# Side-chain swaps in a minibinder against the UPF0102 protein D6689_01370

The target was D6689_01370, a UPF0102 protein from Myxococcia, and the sequence used may represent a single domain. Its binding site combined hydrophobic strand residues with neighboring loops and charged side chains. The binder was a 67-residue miniprotein that faced this surface with two helices.

Target sequence: MVRDRRLDAGRAAERVAVRYLRRKGLRIVARNVRLPSGEIDIVARDGDTLVFVEVRCRASGRWGTALDAIGPAKQHQVARVAEAYLTRHPASACRFDVVGVTGDVVVHIEDAFRPDDRAFARTW

Starting binder: RRRLRRRYVREFAERTRSFLRSAADIIANFAASTTDDPREIYLDYLVFLIPRWVERVRDFVRALRAA

The two are predicted to dock like this:
């Protein structure tokens, strides 16, 4: 079976993101967490904080909405997977980050979103 | 209650630190870039982040007034 170039690009972006996060001092604890509710690309720790990371890969140019792609449906999916993960791996705090990879450019956005406004009301 | 206000303030301070770290990294990488393509990408991220941070500040102020 010949590899799909899109799958290879996504895997390459994830490897780039992992290296970038490690360089910043995060410890990678899981990759490609898949549950019936959805998936999370990377789970990392920043000290006592559990960090759920979404990797967004773009090949080129017309991506003015790259971070807009993290809409309510995706946030809900990530929140459900994170909730299940936290049940088995408790943490004192958690946050949701995004790593964008566009060609050779890597951007890491800490605390990029908080899933569900009702969850924000309960925690804030 | 005072407990809810302290929690709001603490969590806002954490989110502020996260925003500042992200923005600082983007600005540093922009400054280190030698060609226009990477610089435009970094600028697009800043243009995206700043309005979201402004909304976060507004939400924080409203939450404090309601608490």
């Amino acid at each position: 079976m010949v590899r799909d170039r899109r799958l290879d690009a996504g895997r390459a972006a994830e490897r780039v993101a992992v290296r970038y996060l490690r360089r910043k001092g995060l410890r990678i604890v899981a990759r490609n967490v898949r549950l019936p509710s959805g998936e999370i690309d990377i789970v990392a720790r920043d000290g006592d904080t559990l960090v759920f990371v979404e990797v967004r890969c773009r090949a080129s140019g017309r991506w003015g909405t790259a971070l807009d792609a993290i809409g309510p449906a995706k946030q809900h999916q990530v929140a459900r997977v994170a909730e299940a993960y936290l049940t088995r791996h408790p943490a004192s705090a958690c946050r949701f980050d995004v790593v964008g990879v566009t060609g050779d450019v890597v951007v890491h956005i800490e605390d990029a979103f908080r899933p569900d406004d009702r969850a924000f009301a309960r925690t804030w | 209650r005072r407990r809810l206000r302290r929690r709001y303030v603490r969590e806002f301070a954490e989110r502020t630190r996260s925003f500042l770290r992200s923005a600082a990294d983007i600005i540093a990488n922009f400054a280190a870039s030698t060609t226009d393509d990477p610089r435009e990408i970094y600028l697009d991220y800043l243009v995206f982040l700043i309005p979201r941070w402004v909304e976060r500040v507004r939400d924080f102020v409203r939450a404090l007034r309601a608490a």

All structures and binding effects were computed, so they are plausible estimates rather than measurements. Each variant was built on and compared with the template, the best design up to that point, which was initially the starting binder. Swapped residues always belonged to the binder, and their contact partners to the target.

## The target's charged loop and adjoining strands

Arg21Lys replaced a helix 1 arginine that formed a salt bridge with target Glu110 and lay near the like-charged Arg95. The swap was predicted to be harmful to binding. Lysine kept the bridge and avoided Arg95, so the contacts did not explain the loss.

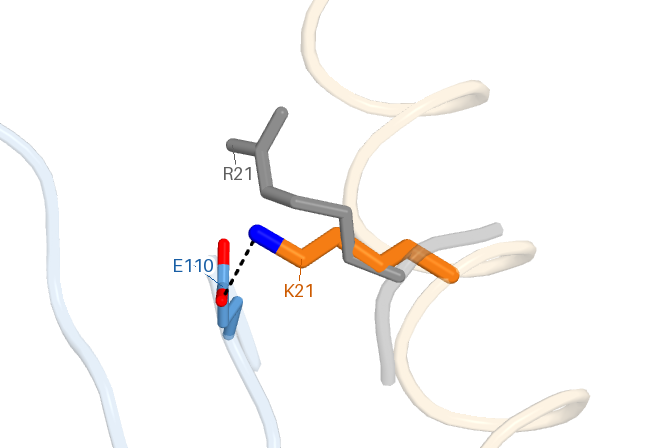
Arg21Lys beside Glu110, with the old side chain in gray, the new one in orange and target residues in blue. Dashes in these pictures mark polar contacts in a single prediction; the text goes by what most predictions agree on, which may be fewer bonds.

Arg21Tyr changed the same position, together with Ile41Val in helix 2, where isoleucine rested on target Thr102 and Val105. The pair weakened predicted binding. Valine retained both partners, while the uncharged tyrosine touched Glu110 without a salt bridge, a plausible source of the loss.

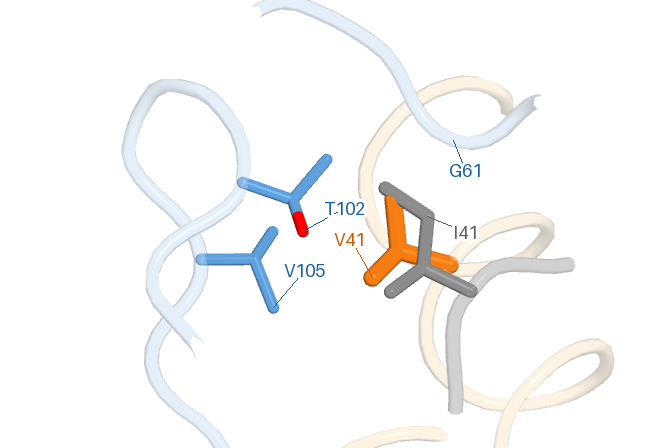
Ile41Val with target Gly61, Thr102 and Val105.

Arg52Tyr replaced a helix 2 residue hydrogen-bonded to the backbone of target Ala112. Relative to the template, it weakened the modelled association. Tyrosine preserved the bond and also lay against Ala112, leaving no evident cause, although a rigid ring may have suited this loop poorly.

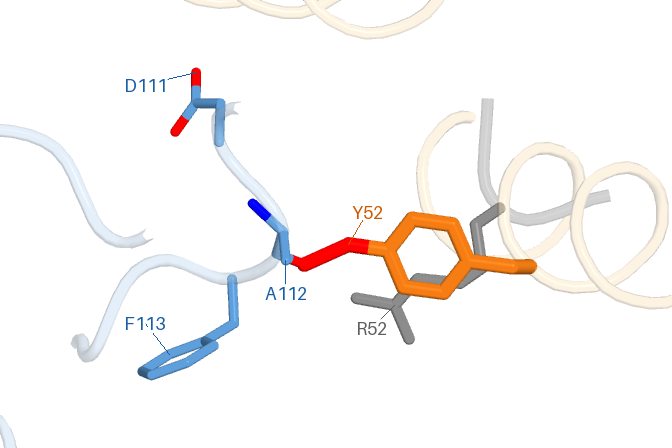
Arg52Tyr with target Asp111, Ala112 and Phe113.

Ile26Leu altered a helix 1 side chain that sat against target Val107. The predicted affinity fell sharply, and the binder could no longer be placed reliably. Since the two residues are isomers, the position probably depended on side-chain shape as well as hydrophobicity.

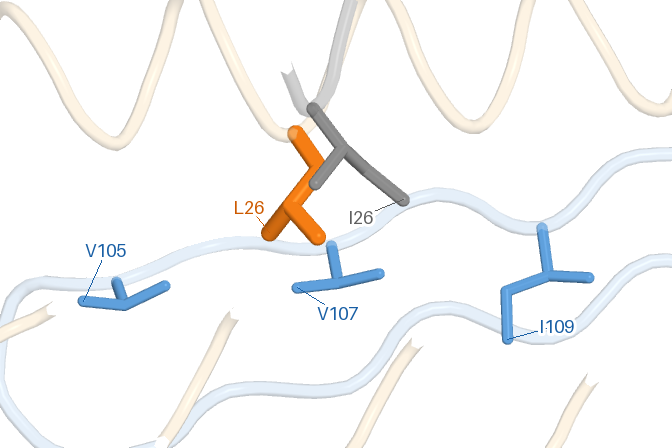
Ile26Leu with target Val105, Val107 and Ile109.

Tyr8His, at a helix 1 position without a stable partner, accompanied Ile41Ala, which shortened the side chain on target Thr102 and Val105. The modelled complex showed impaired binding. His8 stayed free, but the binder shifted: Ala41 exchanged Thr102 for Trp63, and binder Pro38 left Val105. Alanine was perhaps too small to hold this end in place.

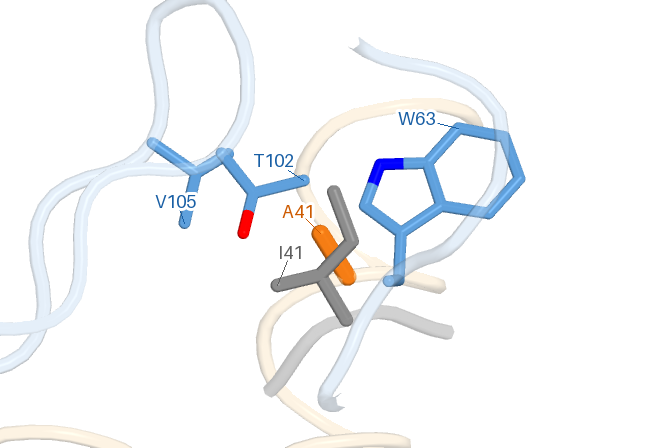
Ile41Ala with target Trp63, Thr102 and Val105.

Arg15Lys changed a helix 1 residue that paired with target Asp111 and leaned on Arg114, while Tyr42Ala removed a helix 2 ring from Val105 and Val107. Together they were predicted to be very harmful. Lys15 kept the salt bridge and reached Trp124, but Ala42 had no lasting contact and the binder moved. Lost hydrophobic cover was a likely cause, though neither swap was tested alone.

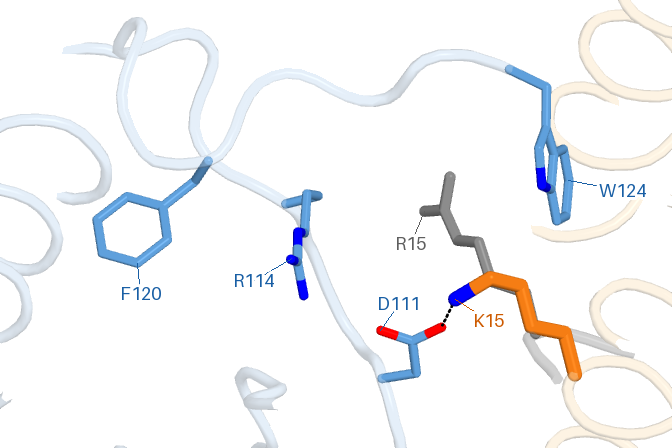
Arg15Lys with target Asp111, Arg114, Phe120 and Trp124.

Arg15Trp put an aromatic residue in place of the same partner of Asp111. It weakened computed binding. Tryptophan touched Asp111 and Trp124, and binder Tyr8 and Ala63 gained contacts near the target's C-terminus, but these apparently did not compensate for the missing salt bridge.

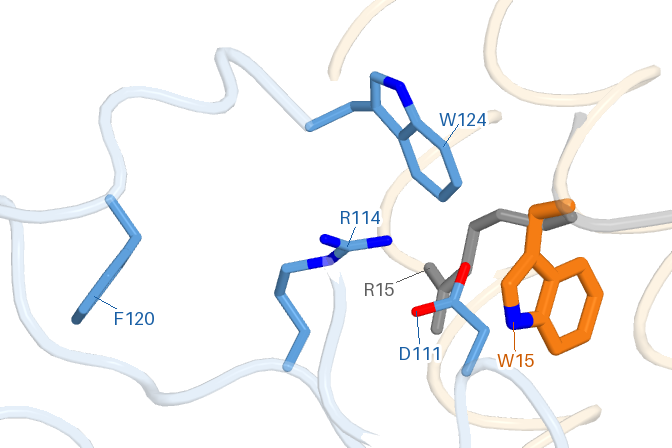
Arg15Trp with target Asp111, Arg114, Phe120 and Trp124.

Glu11His replaced a helix 1 residue that grazed target Trp124, and Ser22Lys replaced one hydrogen-bonded to the Glu110 backbone. The combination greatly weakened the predicted association, and no dependable binding arrangement emerged. A long lysine may not have fitted where serine approached the backbone so closely.

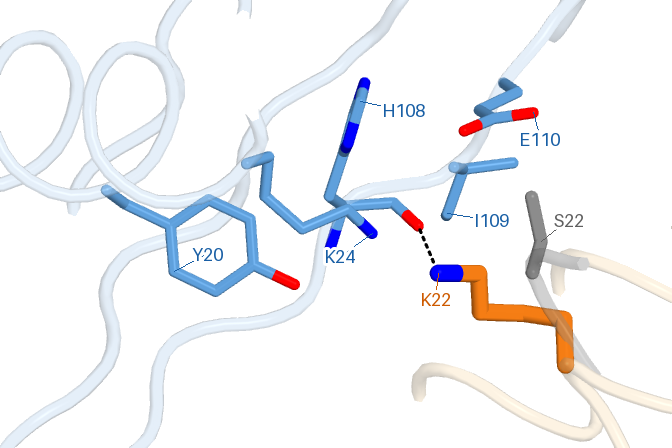
Ser22Lys with target Tyr20, Lys24 and His108 through Glu110.

## The hydrophobic strand face and its borders

Arg17Gly, at a helix 1 position with no consistent partner, was combined with Tyr45Ala, which removed a helix 2 ring from target Val107 and Ile109. The predicted affinity stayed about where it was, and the template was retained. Gly17 remained free and Ala45 kept only Val107. The binder shifted, bringing its Ile41 to target Trp63 and its Phe48 to Gly64, which may have offset the lost ring.

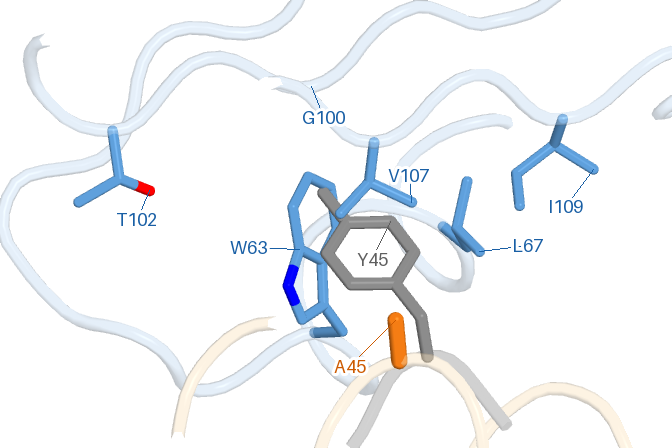
Tyr45Ala with target Trp63, Leu67, Thr102, Val107 and Ile109.

Ser22Tyr enlarged the residue bonded to the Glu110 backbone, and Leu49Val shortened a helix 2 side chain resting on target Ile109. The modelled complex showed severely impaired binding, with no reliable placement. Crowding at position 22 would fit the lysine result, although valine may also have fallen short of Ile109.

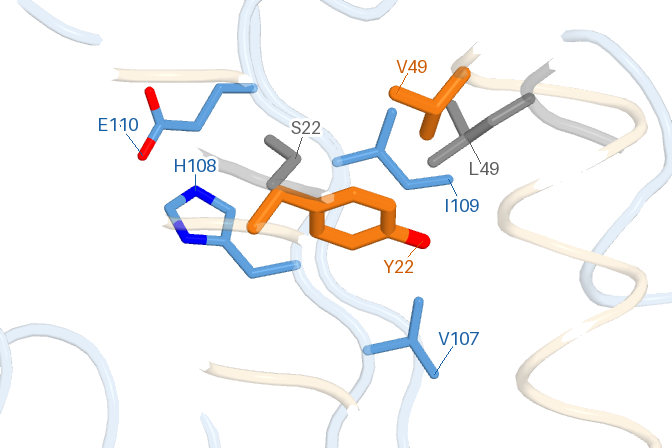
Ser22Tyr and Leu49Val with target Val107 through Glu110.

Phe12Ala trimmed a helix 1 residue with no regular target contact, while Arg15Glu reversed the charge facing Asp111. These swaps were predicted to be harmful. Ala12 gained no partner, and Glu15 formed a salt bridge with target Arg114 but lay near Asp111. Repulsion there, or poorer packing within the binder without Phe12, could have been responsible.

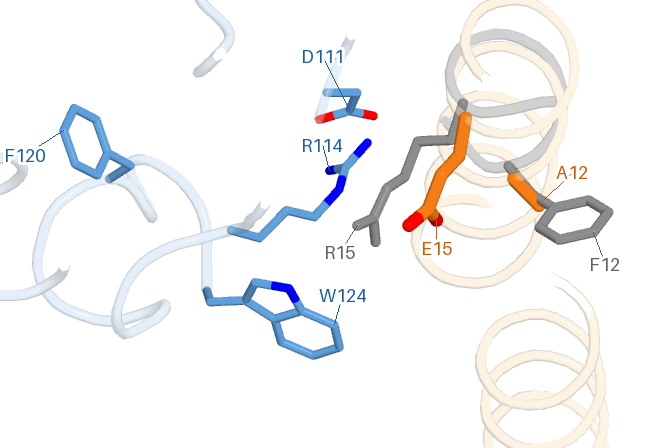
Arg15Glu and Phe12Ala with target Asp111, Arg114, Phe120 and Trp124.

Arg21His changed the salt-bridge partner of Glu110, and Tyr45Gln replaced the ring on Val107 and Ile109. The pair weakened predicted binding. Gln45 touched Trp63 and Val107, while His21 lost the bridge and binder Asp25 came near the like-charged Glu110. Because the Ala45 variant had been tolerated, position 21 was the likelier cause.

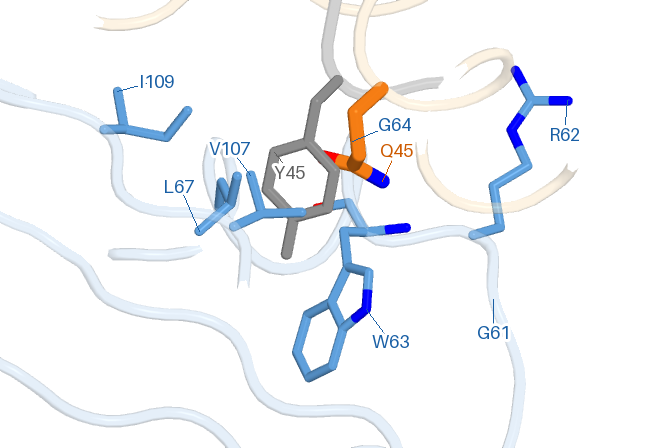
Tyr45Gln with target Gly61 through Gly64, Leu67, Val107 and Ile109.

Arg21Lys, again opposite Glu110, was paired with Ile41Leu over Thr102 and Val105. The modelled association weakened greatly relative to the template. Lysine kept its bridge, and leucine kept both partners while adding Trp63. The loss exceeded that for Arg21Lys alone, implicating leucine, perhaps through its different branching, though no missing contact accounted for it.

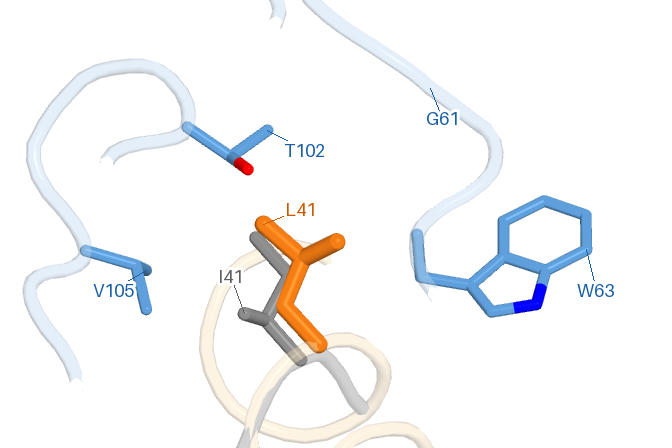
Ile41Leu with target Gly61, Trp63, Thr102 and Val105.

## The loops flanking the strands

Asp37Glu lengthened a helix 2 residue with no persistent partner, and Tyr45Asn placed a small amide where the ring had met Val107 and Ile109. The predicted affinity rose, and this variant became the template. Asn45 touched Thr65 and Val107 and hydrogen-bonded to the Ala66 backbone, while Glu37 just brushed target Gly61. Elsewhere, binder Asn29 bonded to target Tyr20, and binder Arg52 reached Leu67. The backbone bond, absent with alanine or glutamine, was a plausible contributor, but the two swaps were not separated.

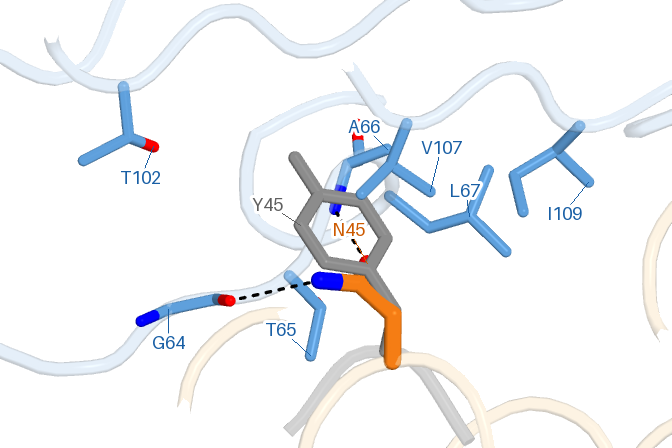
Tyr45Asn with target Gly64 through Leu67, Val107 and Ile109.

Arg21Tyr and Ser22Arg replaced the two residues that held target Glu110 by its side chain and backbone, respectively. The complex showed greatly impaired binding in the prediction, and its arrangement was uncertain. Tyrosine could not supply the salt bridge, and arginine, like the other large residues tried at position 22, probably lacked room.

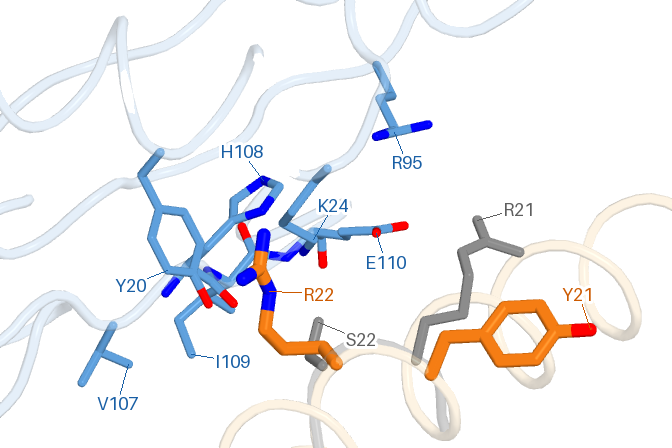
Ser22Arg and Arg21Tyr, laid onto the template's pose, with target Tyr20, Lys24, Arg95 and Val107 through Glu110.

Arg56Glu reversed the charge of a helix 2 residue hydrogen-bonded to the backbones of target Asp111 and Ala112. For predicted binding it was essentially inconsequential, and arginine was retained. Glutamate made no stable contact, suggesting that those bonds contributed little.

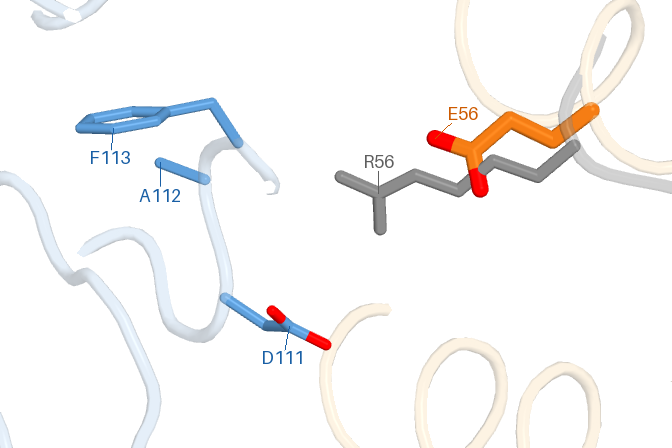
Arg56Glu with target Asp111, Ala112 and Phe113.

Asp44Arg replaced a helix 2 residue that only skimmed target Gly64 and Thr65. It improved predicted binding and was carried into the template. Arginine lay against Trp63 and Gly64, probably because its long chain and flat, cationic tip suited an aromatic surface. Binder Asp25 and Glu37 also gained hydrogen bonds to target Tyr20 and Ser60, respectively, while Arg56 lost its bond to Ala112.

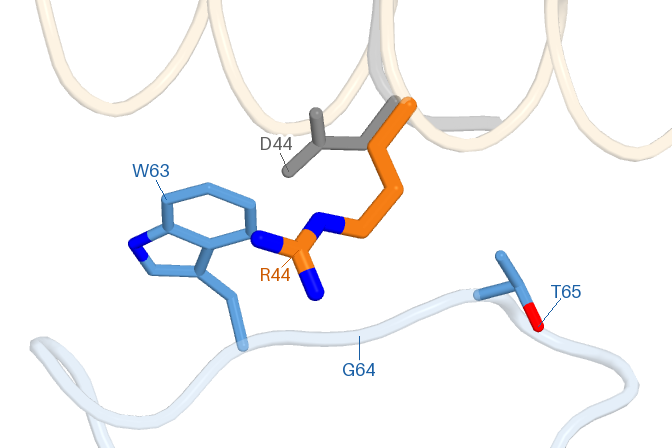
Asp44Arg with target Trp63, Gly64 and Thr65.

Val9Thr, at a helix 1 position lacking a steady partner, accompanied Arg52Asn, where arginine touched target Leu67 and bonded to the Ala112 backbone. The pair strengthened the modelled association, and both swaps entered the template. Thr9 stayed free, while Asn52 gave up the bond and settled against Leu67 and Phe120. Binder Arg15 added a bond to the Asp111 backbone and a salt bridge with Asp117, although Arg56 let go of Asp111. A compact residue at position 52 may have let the target loop approach more closely, but its effect was not isolated.

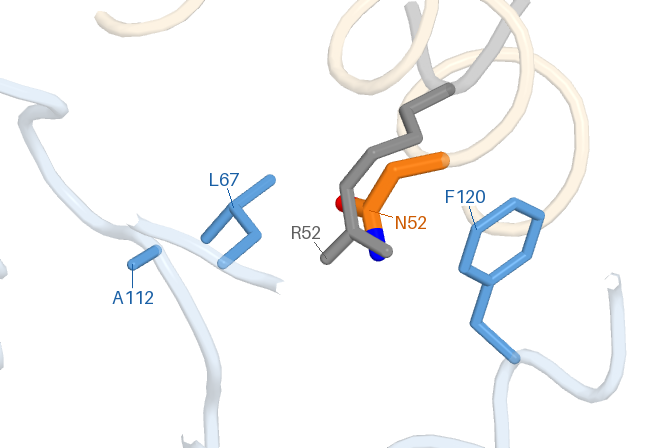
Arg52Asn with target Leu67, Ala112 and Phe120.

Arg58Ala shortened a helix 2 residue without a regular partner, and Asp59Tyr replaced one that touched target Arg118 near the like-charged Asp117. The predicted affinity fell, so the template was kept. Ala58 remained free, Tyr59 made only glancing contact with Phe120, and binder Arg15 lost its hold on Asp111. That indirect loss may have outweighed any relief of repulsion.

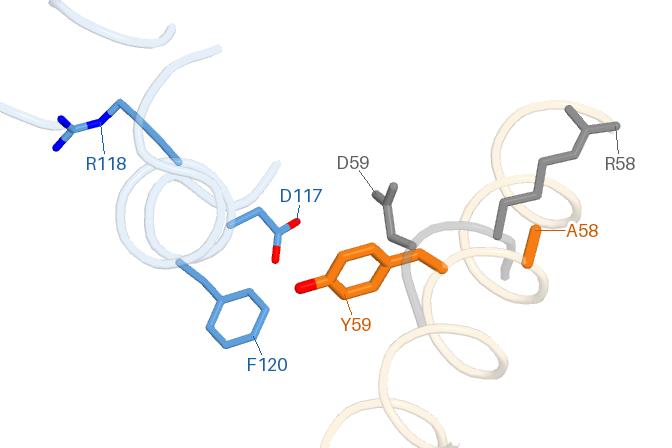
Asp59Tyr and Arg58Ala with target Asp117, Arg118 and Phe120.

## The complete interface

The best design carried Val9Thr, Asp37Glu, Asp44Arg, Tyr45Asn and Arg52Asn. It was predicted to bind far better than the starting binder, with a confidently modelled interface.

Final binder: RRRLRRRYTREFAERTRSFLRSAADIIANFAASTTDEPREIYLRNLVFLIPNWVERVRDFVRALRAA

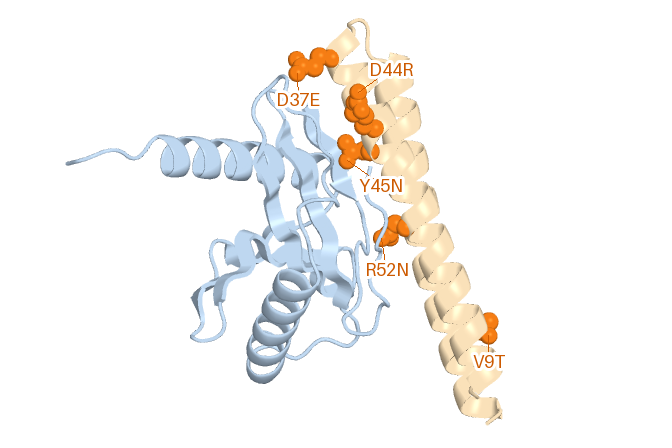
The final complex, with the target in pale blue, the binder in pale orange and side chains differing from the start as orange spheres.

The predictions favored a closely fitted hydrophobic center, with binder Ile26, Ile41, Tyr42 and Leu49 covering target Val105, Val107 and Ile109. Even leucine in place of either isoleucine was disfavored, and variants that shortened positions 41, 42 or 49 fared worse, though always alongside another swap.

At the target's acidic Glu110 and Asp111, the models favored arginine at binder positions 15 and 21, with a small serine at 22 bonding to the backbone. Every variant that altered these positions lost predicted affinity, including those that kept the charge with lysine.

Along the flanking loops, the predictions favored a long arginine at binder position 44 against target Trp63. They also favored, within paired swaps, compact asparagines at 45, by the Ala66 backbone, and at 52, by Leu67 and Phe120. The main things to avoid in these models were bulk at position 22, loss of the two helix 1 arginines, reshaped hydrophobic contacts on the strands, and aromatic rings at positions 15 and 52.